Engineer: The target is an ABM domain-containing protein from Alphaproteobacteria, possibly a single domain of it, with this sequence: MIVVIGSFRIPPSMVEVVRPVMGEMITASRREEGCIEYAYALDVIDEGLVRVCEKWRDRAALEAHFRTAHIAEWRAQVSALAVSERDLVAHETDEGFYL

The minibinder starts as: SNEDDEYMLFVSDVIAVLIQNGKRKEAKELLKELDKADETGDPKKEVDEEKLRKLFPDAYEEAKEFMREHMAGVEDPYEVFKIFLKILKKVLQ

Folding the sequences together gives this model.
Amino acid sequence: MIVVIGSFRIPPSMVEVVRPVMGEMITASRREEGCIEYAYALDVIDEGLVRVCEKWRDRAALEAHFRTAHIAEWRAQVSALAVSERDLVAHETDEGFYL
Amino acid sequence: SNEDDEYMLFVSDVIAVLIQNGKRKEAKELLKELDKADETGDPKKEVDEEKLRKLFPDAYEEAKEFMREHMAGVEDPYEVFKIFLKILKKVLQ
């Protein structure tokens, strides 16, 4: 299983403009074969910080994700949305255990 | 010109701040003016900057500060403006 943890920034004054764009990306990603979880979350303290959490069945599923049209569309929009400080790391994991 | 292209991106930022603040009707009206400014190629005539500053003083000042981030690393402000304009039209449809 692959877990992606990270964050990126958007200007706090653009959250309402960026929100529907993020929603389209999330919705499309959740339909992909091998996508287990896909979420963006706004940090409750640090306005403009977006937390990213993804889970993929395997590395091949994550690699297929990078070849999708919705990824290409997202990448084409990042400068216009003033997205910055992208810091995402993929981790190869077991299934973990409940707490 | 680059100055005209940057001004159009700046007006787009004012629209984004208006959306953020729930001023959807005002954002739609300004979007119509900006769209015409793009068509005519004379954005300072179509969207008078002094009028914009007086109508929306808080959005104007916030957009001025935000514009520095929007322009960071940008080589073609018109290309960024066109992408952002398409997004704003979709949000305000």

Analyst: All structures here, and all judgments of whether a change helps, harms or preserves binding, are computed rather than measured.

Engineer: The first step makes two replacements in the binder's helix 1, A16V and Q20M. Are they likely to strengthen binding?

Analyst: No, they probably weaken it greatly. The binder's A16 only grazes target S13 and V17, while valine presses against M14 and V17. The binder's Q20 rests against target S13 and E16 and hydrogen-bonds to the backbone of V15 and E16. Methionine keeps only the S13 contact, having no amide to make those bonds. Either replacement could be responsible, and neither is kept.

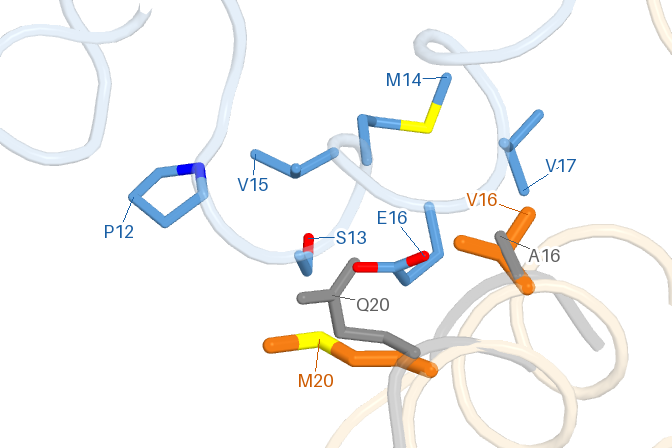
Q20M and A16V beside target residues P12 to V17, with old side chains gray, new ones orange and the target's residues blue. In every panel, a dashed line is a polar contact in that particular model; the text counts only contacts that most of the models share.

Engineer: Where does V91L land relative to the best design so far?

Analyst: Below it, by prediction. In helix 5, V91 just brushes target V17 and P20, and the longer leucine settles against V17. That firmer contact doesn't explain the decline. Valine stays.

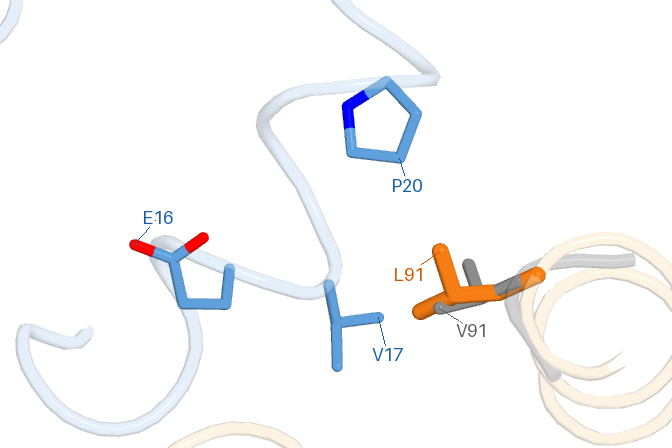
V91L with target E16, V17 and P20.

Engineer: Would you call K90I better, worse or a tie?

Analyst: Worse, as modelled. K90, in helix 5, forms a salt bridge with target E24, whereas isoleucine makes no lasting contact. Elsewhere, binder A16, H70 and F84 gain contacts, but H70 loses its hydrogen bond to the target's A80 backbone and L88 leaves target V17. Losing the charge pair is the likeliest cause, and lysine is retained.

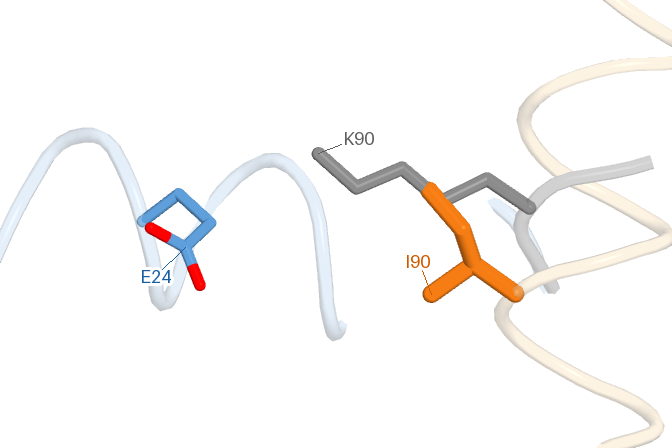
K90I with target E24.

Engineer: Is complex formation favored or disfavored by Q20G?

Analyst: Disfavored, in the prediction. Glycine only skims target S13, giving up the contact with E16 and the hydrogen bonds to the V15 and E16 backbone. This suggests the glutamine's amide matters, though glycine also tends to destabilize helices. Q20 remains.

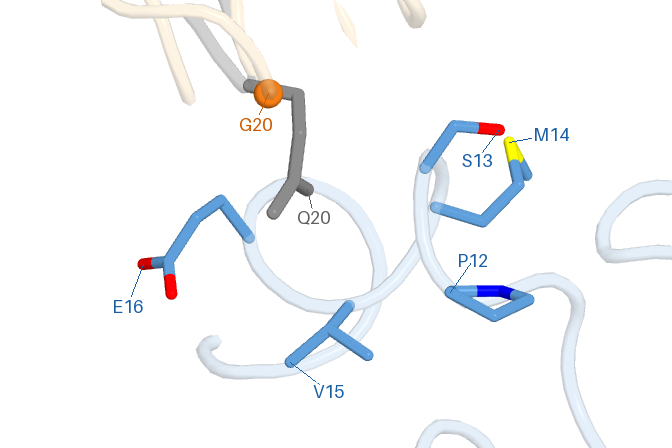
Q20G with target residues P12 to E16.

Engineer: Are E69I and V80L together likely to strengthen binding?

Analyst: No, they probably weaken it. Position 69, in helix 4, trades a faint contact with target P11 for an equally faint one with A82. In helix 5, valine lies against target A80, and leucine reaches S79 as well. These contacts offer no clear cause, and the two effects can't be separated. Both are dropped.

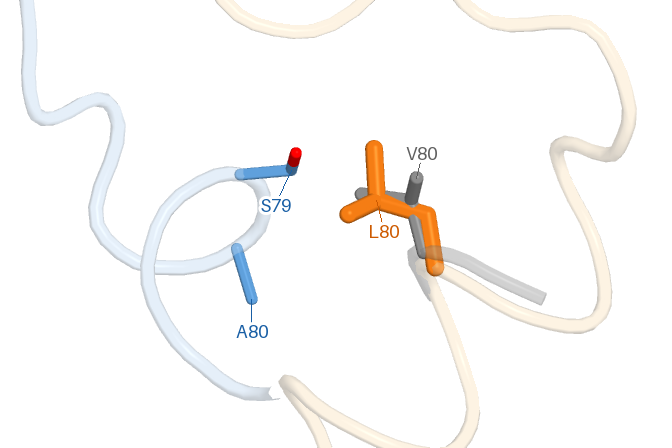
V80L with target S79 and A80.

Engineer: Where does F84L land?

Analyst: It is predicted to land above the best design so far. The phenylalanine in helix 5 sits against target M14, V17 and A80, while leucine only lightly meets M14 and A80. Meanwhile, binder E62 gains a hydrogen bond to target S13. Perhaps the ring is too bulky here, and a smaller hydrophobic side chain lets the surfaces settle together. F84L is carried forward.

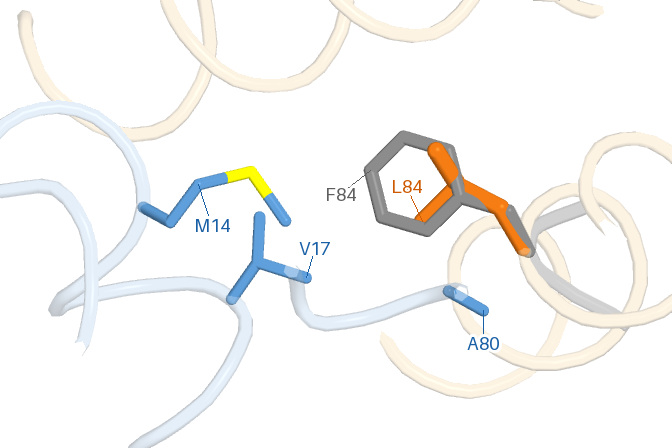
F84L with target M14, V17 and A80.

Engineer: Is A16E better, worse or a tie?

Analyst: Much worse, by prediction. Alanine makes only glancing contact with target S13, M14 and V17. Glutamate pushes against M14 and V17, and binder E62 loses its bond to S13. A larger side chain may crowd this spot, and placing a charge against hydrophobic residues probably adds to the cost. Alanine stays.

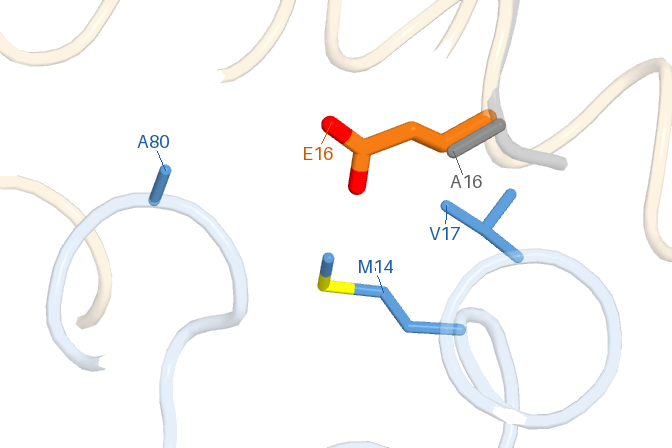
A16E with target M14, V17 and A80.

Engineer: Does L88R favor or disfavor the complex?

Analyst: The model strongly disfavors it. L88, in helix 5, makes a hydrophobic contact with target V17. With arginine, the binder can't be placed reliably, so its new contacts are unknown. A long, charged side chain is plausibly a poor partner for that valine. Leucine is kept.

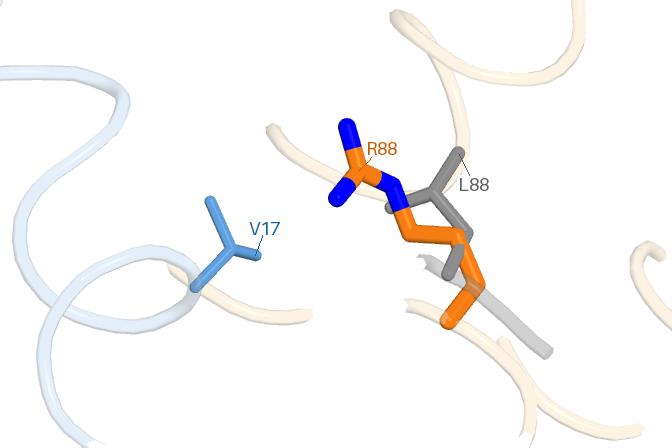
L88R with target V17.

Engineer: Is I83L likely to strengthen binding?

Analyst: No, it is probably neutral. I83, in helix 5, leans on target Q77 and A80. Leucine makes lighter contact with A76, S79 and A80, and binder V80 loses its contact with target A80. The site seems to tolerate either shape, but with no gain, isoleucine stays.

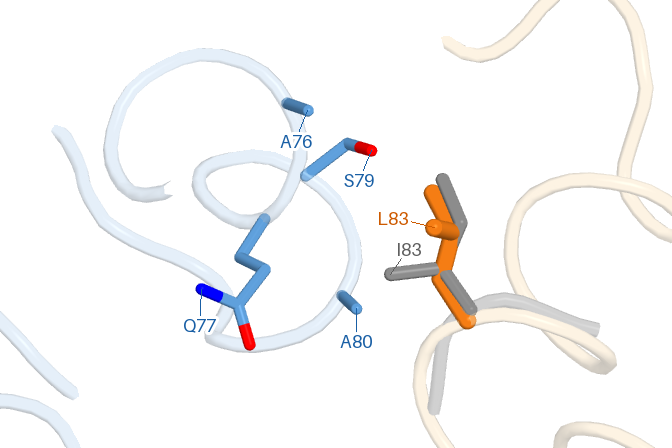
I83L with target A76, Q77, S79 and A80.

Engineer: Where does L84W fall relative to the best design so far?

Analyst: Below it, as computed. Where leucine grazes target M14 and A80, tryptophan lies against M14, V17, A80 and L81. Binder A16 and Q20 gain contact with target M14, and E69 with P11. However, E62 loses its bond to target S13, H70 its bond to the S79 backbone, and L88 its contact with V17. Leucine now outperforms both aromatics, which suggests that bulk here displaces useful neighbors. L84 remains.

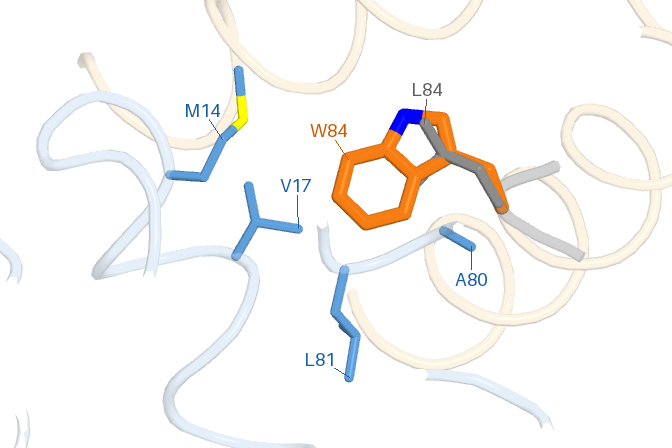
L84W with target M14, V17, A80 and L81.

Engineer: How would you rate M71F: better, worse or a tie?

Analyst: A predicted tie. M71, in helix 4, has no persistent contact with the target, while phenylalanine reaches A80. Binder H70 picks up target P11 but loses its bonds to the S79 and A80 backbone, and E62 loses its bond to S13. New hydrophobic contact may offset the lost hydrogen bonds. Methionine is retained.

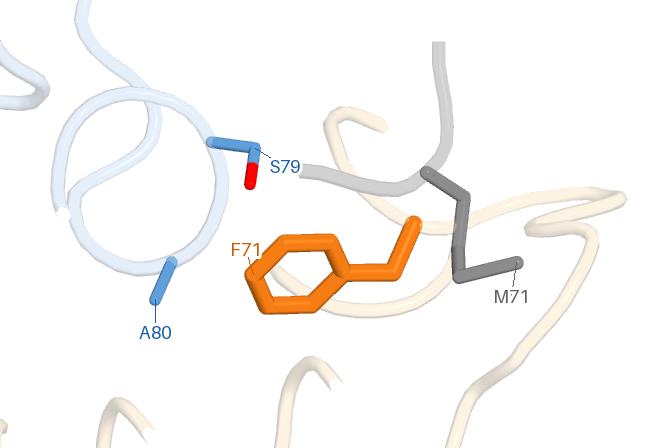
M71F with target S79 and A80.

Engineer: Is complex formation favored by A16L together with L88Y?

Analyst: It is predicted to be heavily disfavored. Leucine at 16 bears on target M14 and V17, which alanine only brushes, and tyrosine at 88 keeps the contact with V17. Binder L84 moves against target A80, while the bonds from E62 to target S13 and from H70 to the S79 backbone disappear. Crowding at 16 would fit the earlier steps, but the tyrosine may contribute too. Neither is kept.

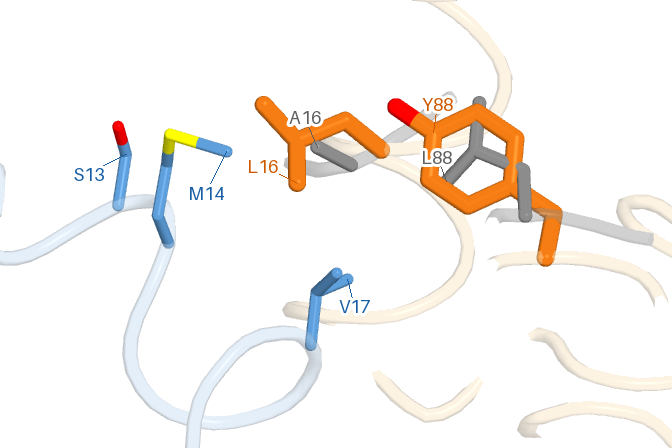
A16L and L88Y with target S13, M14 and V17.

Engineer: Are E33L and K45A likely to strengthen binding?

Analyst: Yes, likely. Position 33 is in helix 2 and position 45 is in a loop, and neither engages the target before or after, so contacts don't explain the gain. Swapping charged residues for nonpolar ones might affect the binder's own fold, though neither replacement can be credited separately. Both are carried forward.

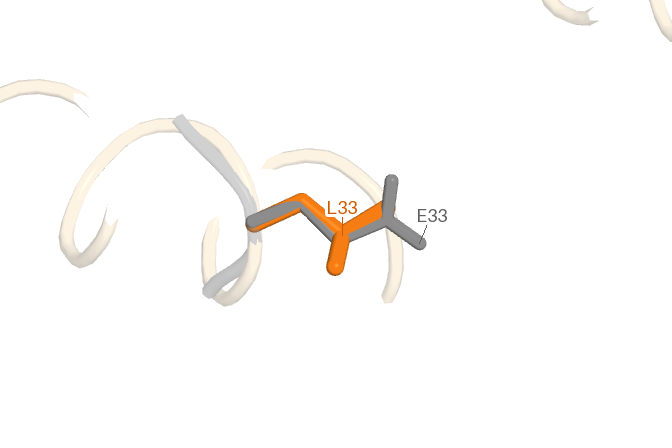
E33L, with no target residue near enough to be drawn.

Engineer: Where does T40S land?

Analyst: On par with the best design so far, by prediction. Neither threonine nor serine at this helix 2 position holds a contact with the target. The swap keeps the hydroxyl and removes only a methyl group, so little effect seems reasonable. Threonine stays.

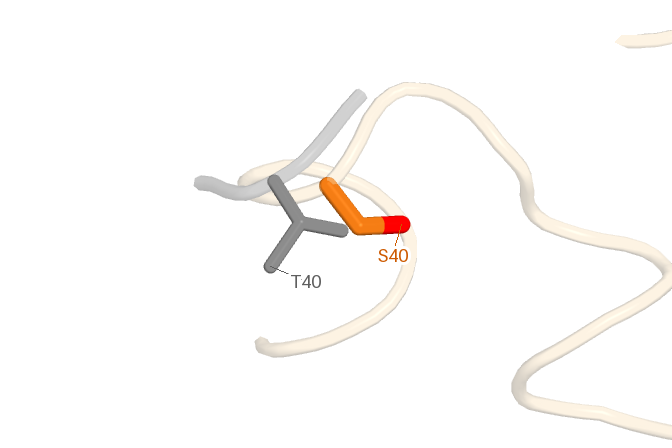
T40S, with no target residue close enough to show.

Engineer: Does A16F come out better, worse or tied?

Analyst: Far worse, as modelled. The ring presses on target M14 and V17 in place of alanine's light touch. Binder L84 gains contact with target A80, but E62 loses its packing against S13, and V80 against S79. Every larger residue tried at 16, charged or hydrophobic, comes with a large predicted drop, so size is the likely problem. A16 is retained.

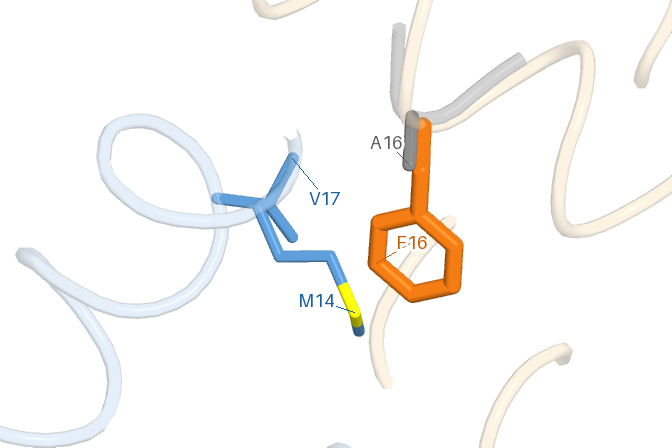
A16F with target M14 and V17.

Engineer: Do E62V and L88P together favor or disfavor the complex?

Analyst: They sharply disfavor it in the prediction. Beforehand, E62 in helix 4 touches and hydrogen-bonds to target S13, and L88 rests on target V17. Afterward, no trustworthy arrangement of the complex emerges. Valine can't make that hydrogen bond, and proline may distort helix 5, but the blame can't be divided. Both are discarded.

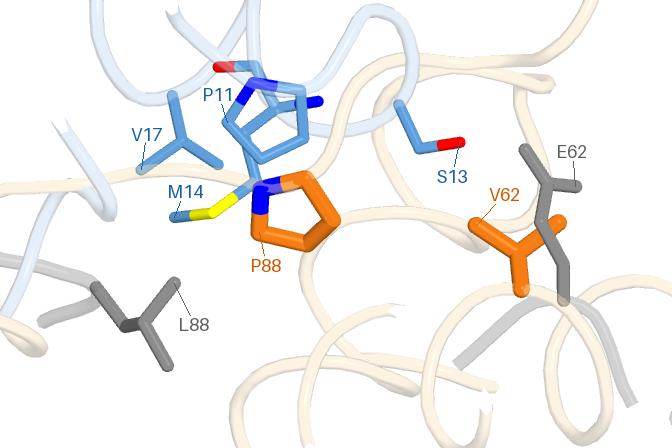
E62V and L88P laid onto the earlier design's pose, with target P11, S13, M14 and V17.

Engineer: Is V80D likely to strengthen binding?

Analyst: Yes, likely. The binder's valine lies against target S79 and A80, and aspartate keeps both contacts while adding a hydrogen bond to S79. Binder L84 also settles against target M14, and I87 exchanges target Q77 for V21. A short side chain that accepts a hydrogen bond appears to suit the serine better than a purely hydrophobic one. V80D is carried forward.

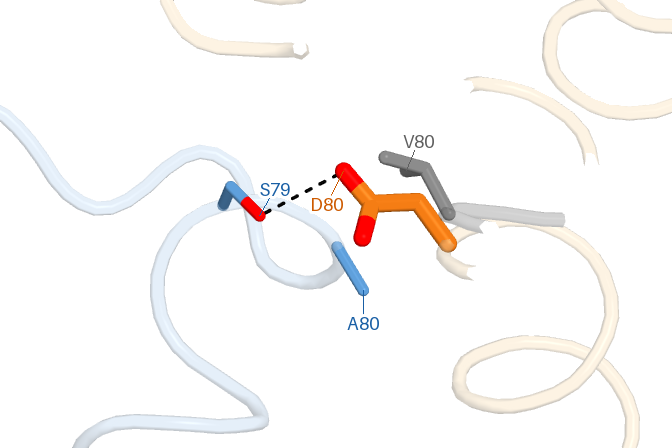
V80D with target S79 and A80.

Engineer: Where does the variant with E62G and G73S land?

Analyst: Below the best design so far, as computed. Both positions are in helix 4. Glycine at 62 gives up the contact and hydrogen bond with target S13, while position 73 only skims target S79 as either glycine or serine. The loss at 62 is the more visible change, though this step doesn't isolate it. Neither is kept.

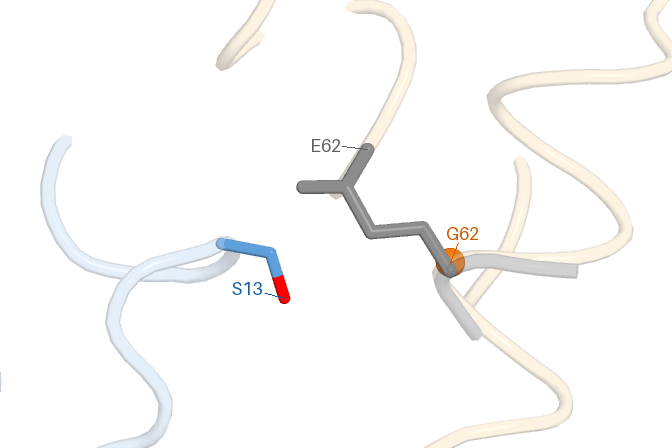
E62G with target S13.

Engineer: Which design is best overall?

Analyst: The one carrying F84L, E33L, K45A and V80D. It is predicted to be far better than the start, with a confidently modelled interface. Its sequence is: SNEDDEYMLFVSDVIAVLIQNGKRKEAKELLKLLDKADETGDPKAEVDEEKLRKLFPDAYEEAKEFMREHMAGVEDPYEDFKILLKILKKVLQ

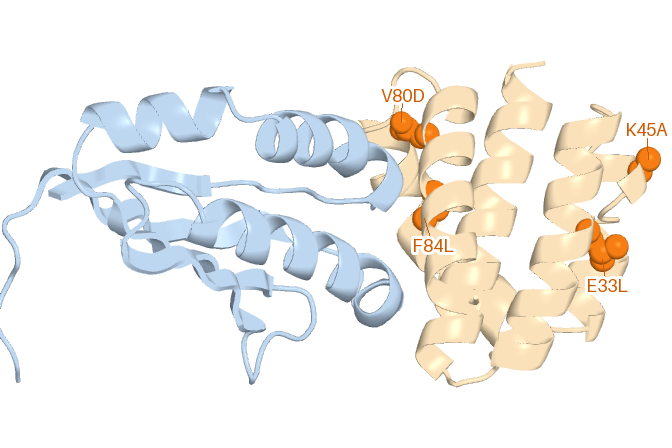
The whole final complex, with the target pale blue, the binder pale orange and side chains that differ from the start as orange spheres.

Engineer: What does this target want from a binder?

Analyst: The predictions favor a hydrophobic center with modestly sized side chains. On the binder, A16 fits against target M14 and V17, L84 against M14, and L88 against V17. Binder I19 and F66, neither of them varied, add contacts with target V17 and with P11 and M14, respectively. I87, also unvaried, covers target V21 and L81, while position 83, beside target Q77 and A80, accepts isoleucine or leucine.

Around that center, they favor polar residues with specific partners: Q20 for the target's V15 and E16 backbone, D80 for target S79, and K90 for target E24. Binder E62 bonds to target S13 and H70 to the S79 and A80 backbone, although the M71F tie suggests those bonds can be traded for other contact.

The predictions argue against anything larger than alanine at 16, aromatic rings at 84, arginine at 88, leucine at 91, and stripping away the amide at 20 or the positive charge at 90. Extra contact often accompanies a worse predicted result here, so the favored side chains are those that fit the space and match their partner's chemistry.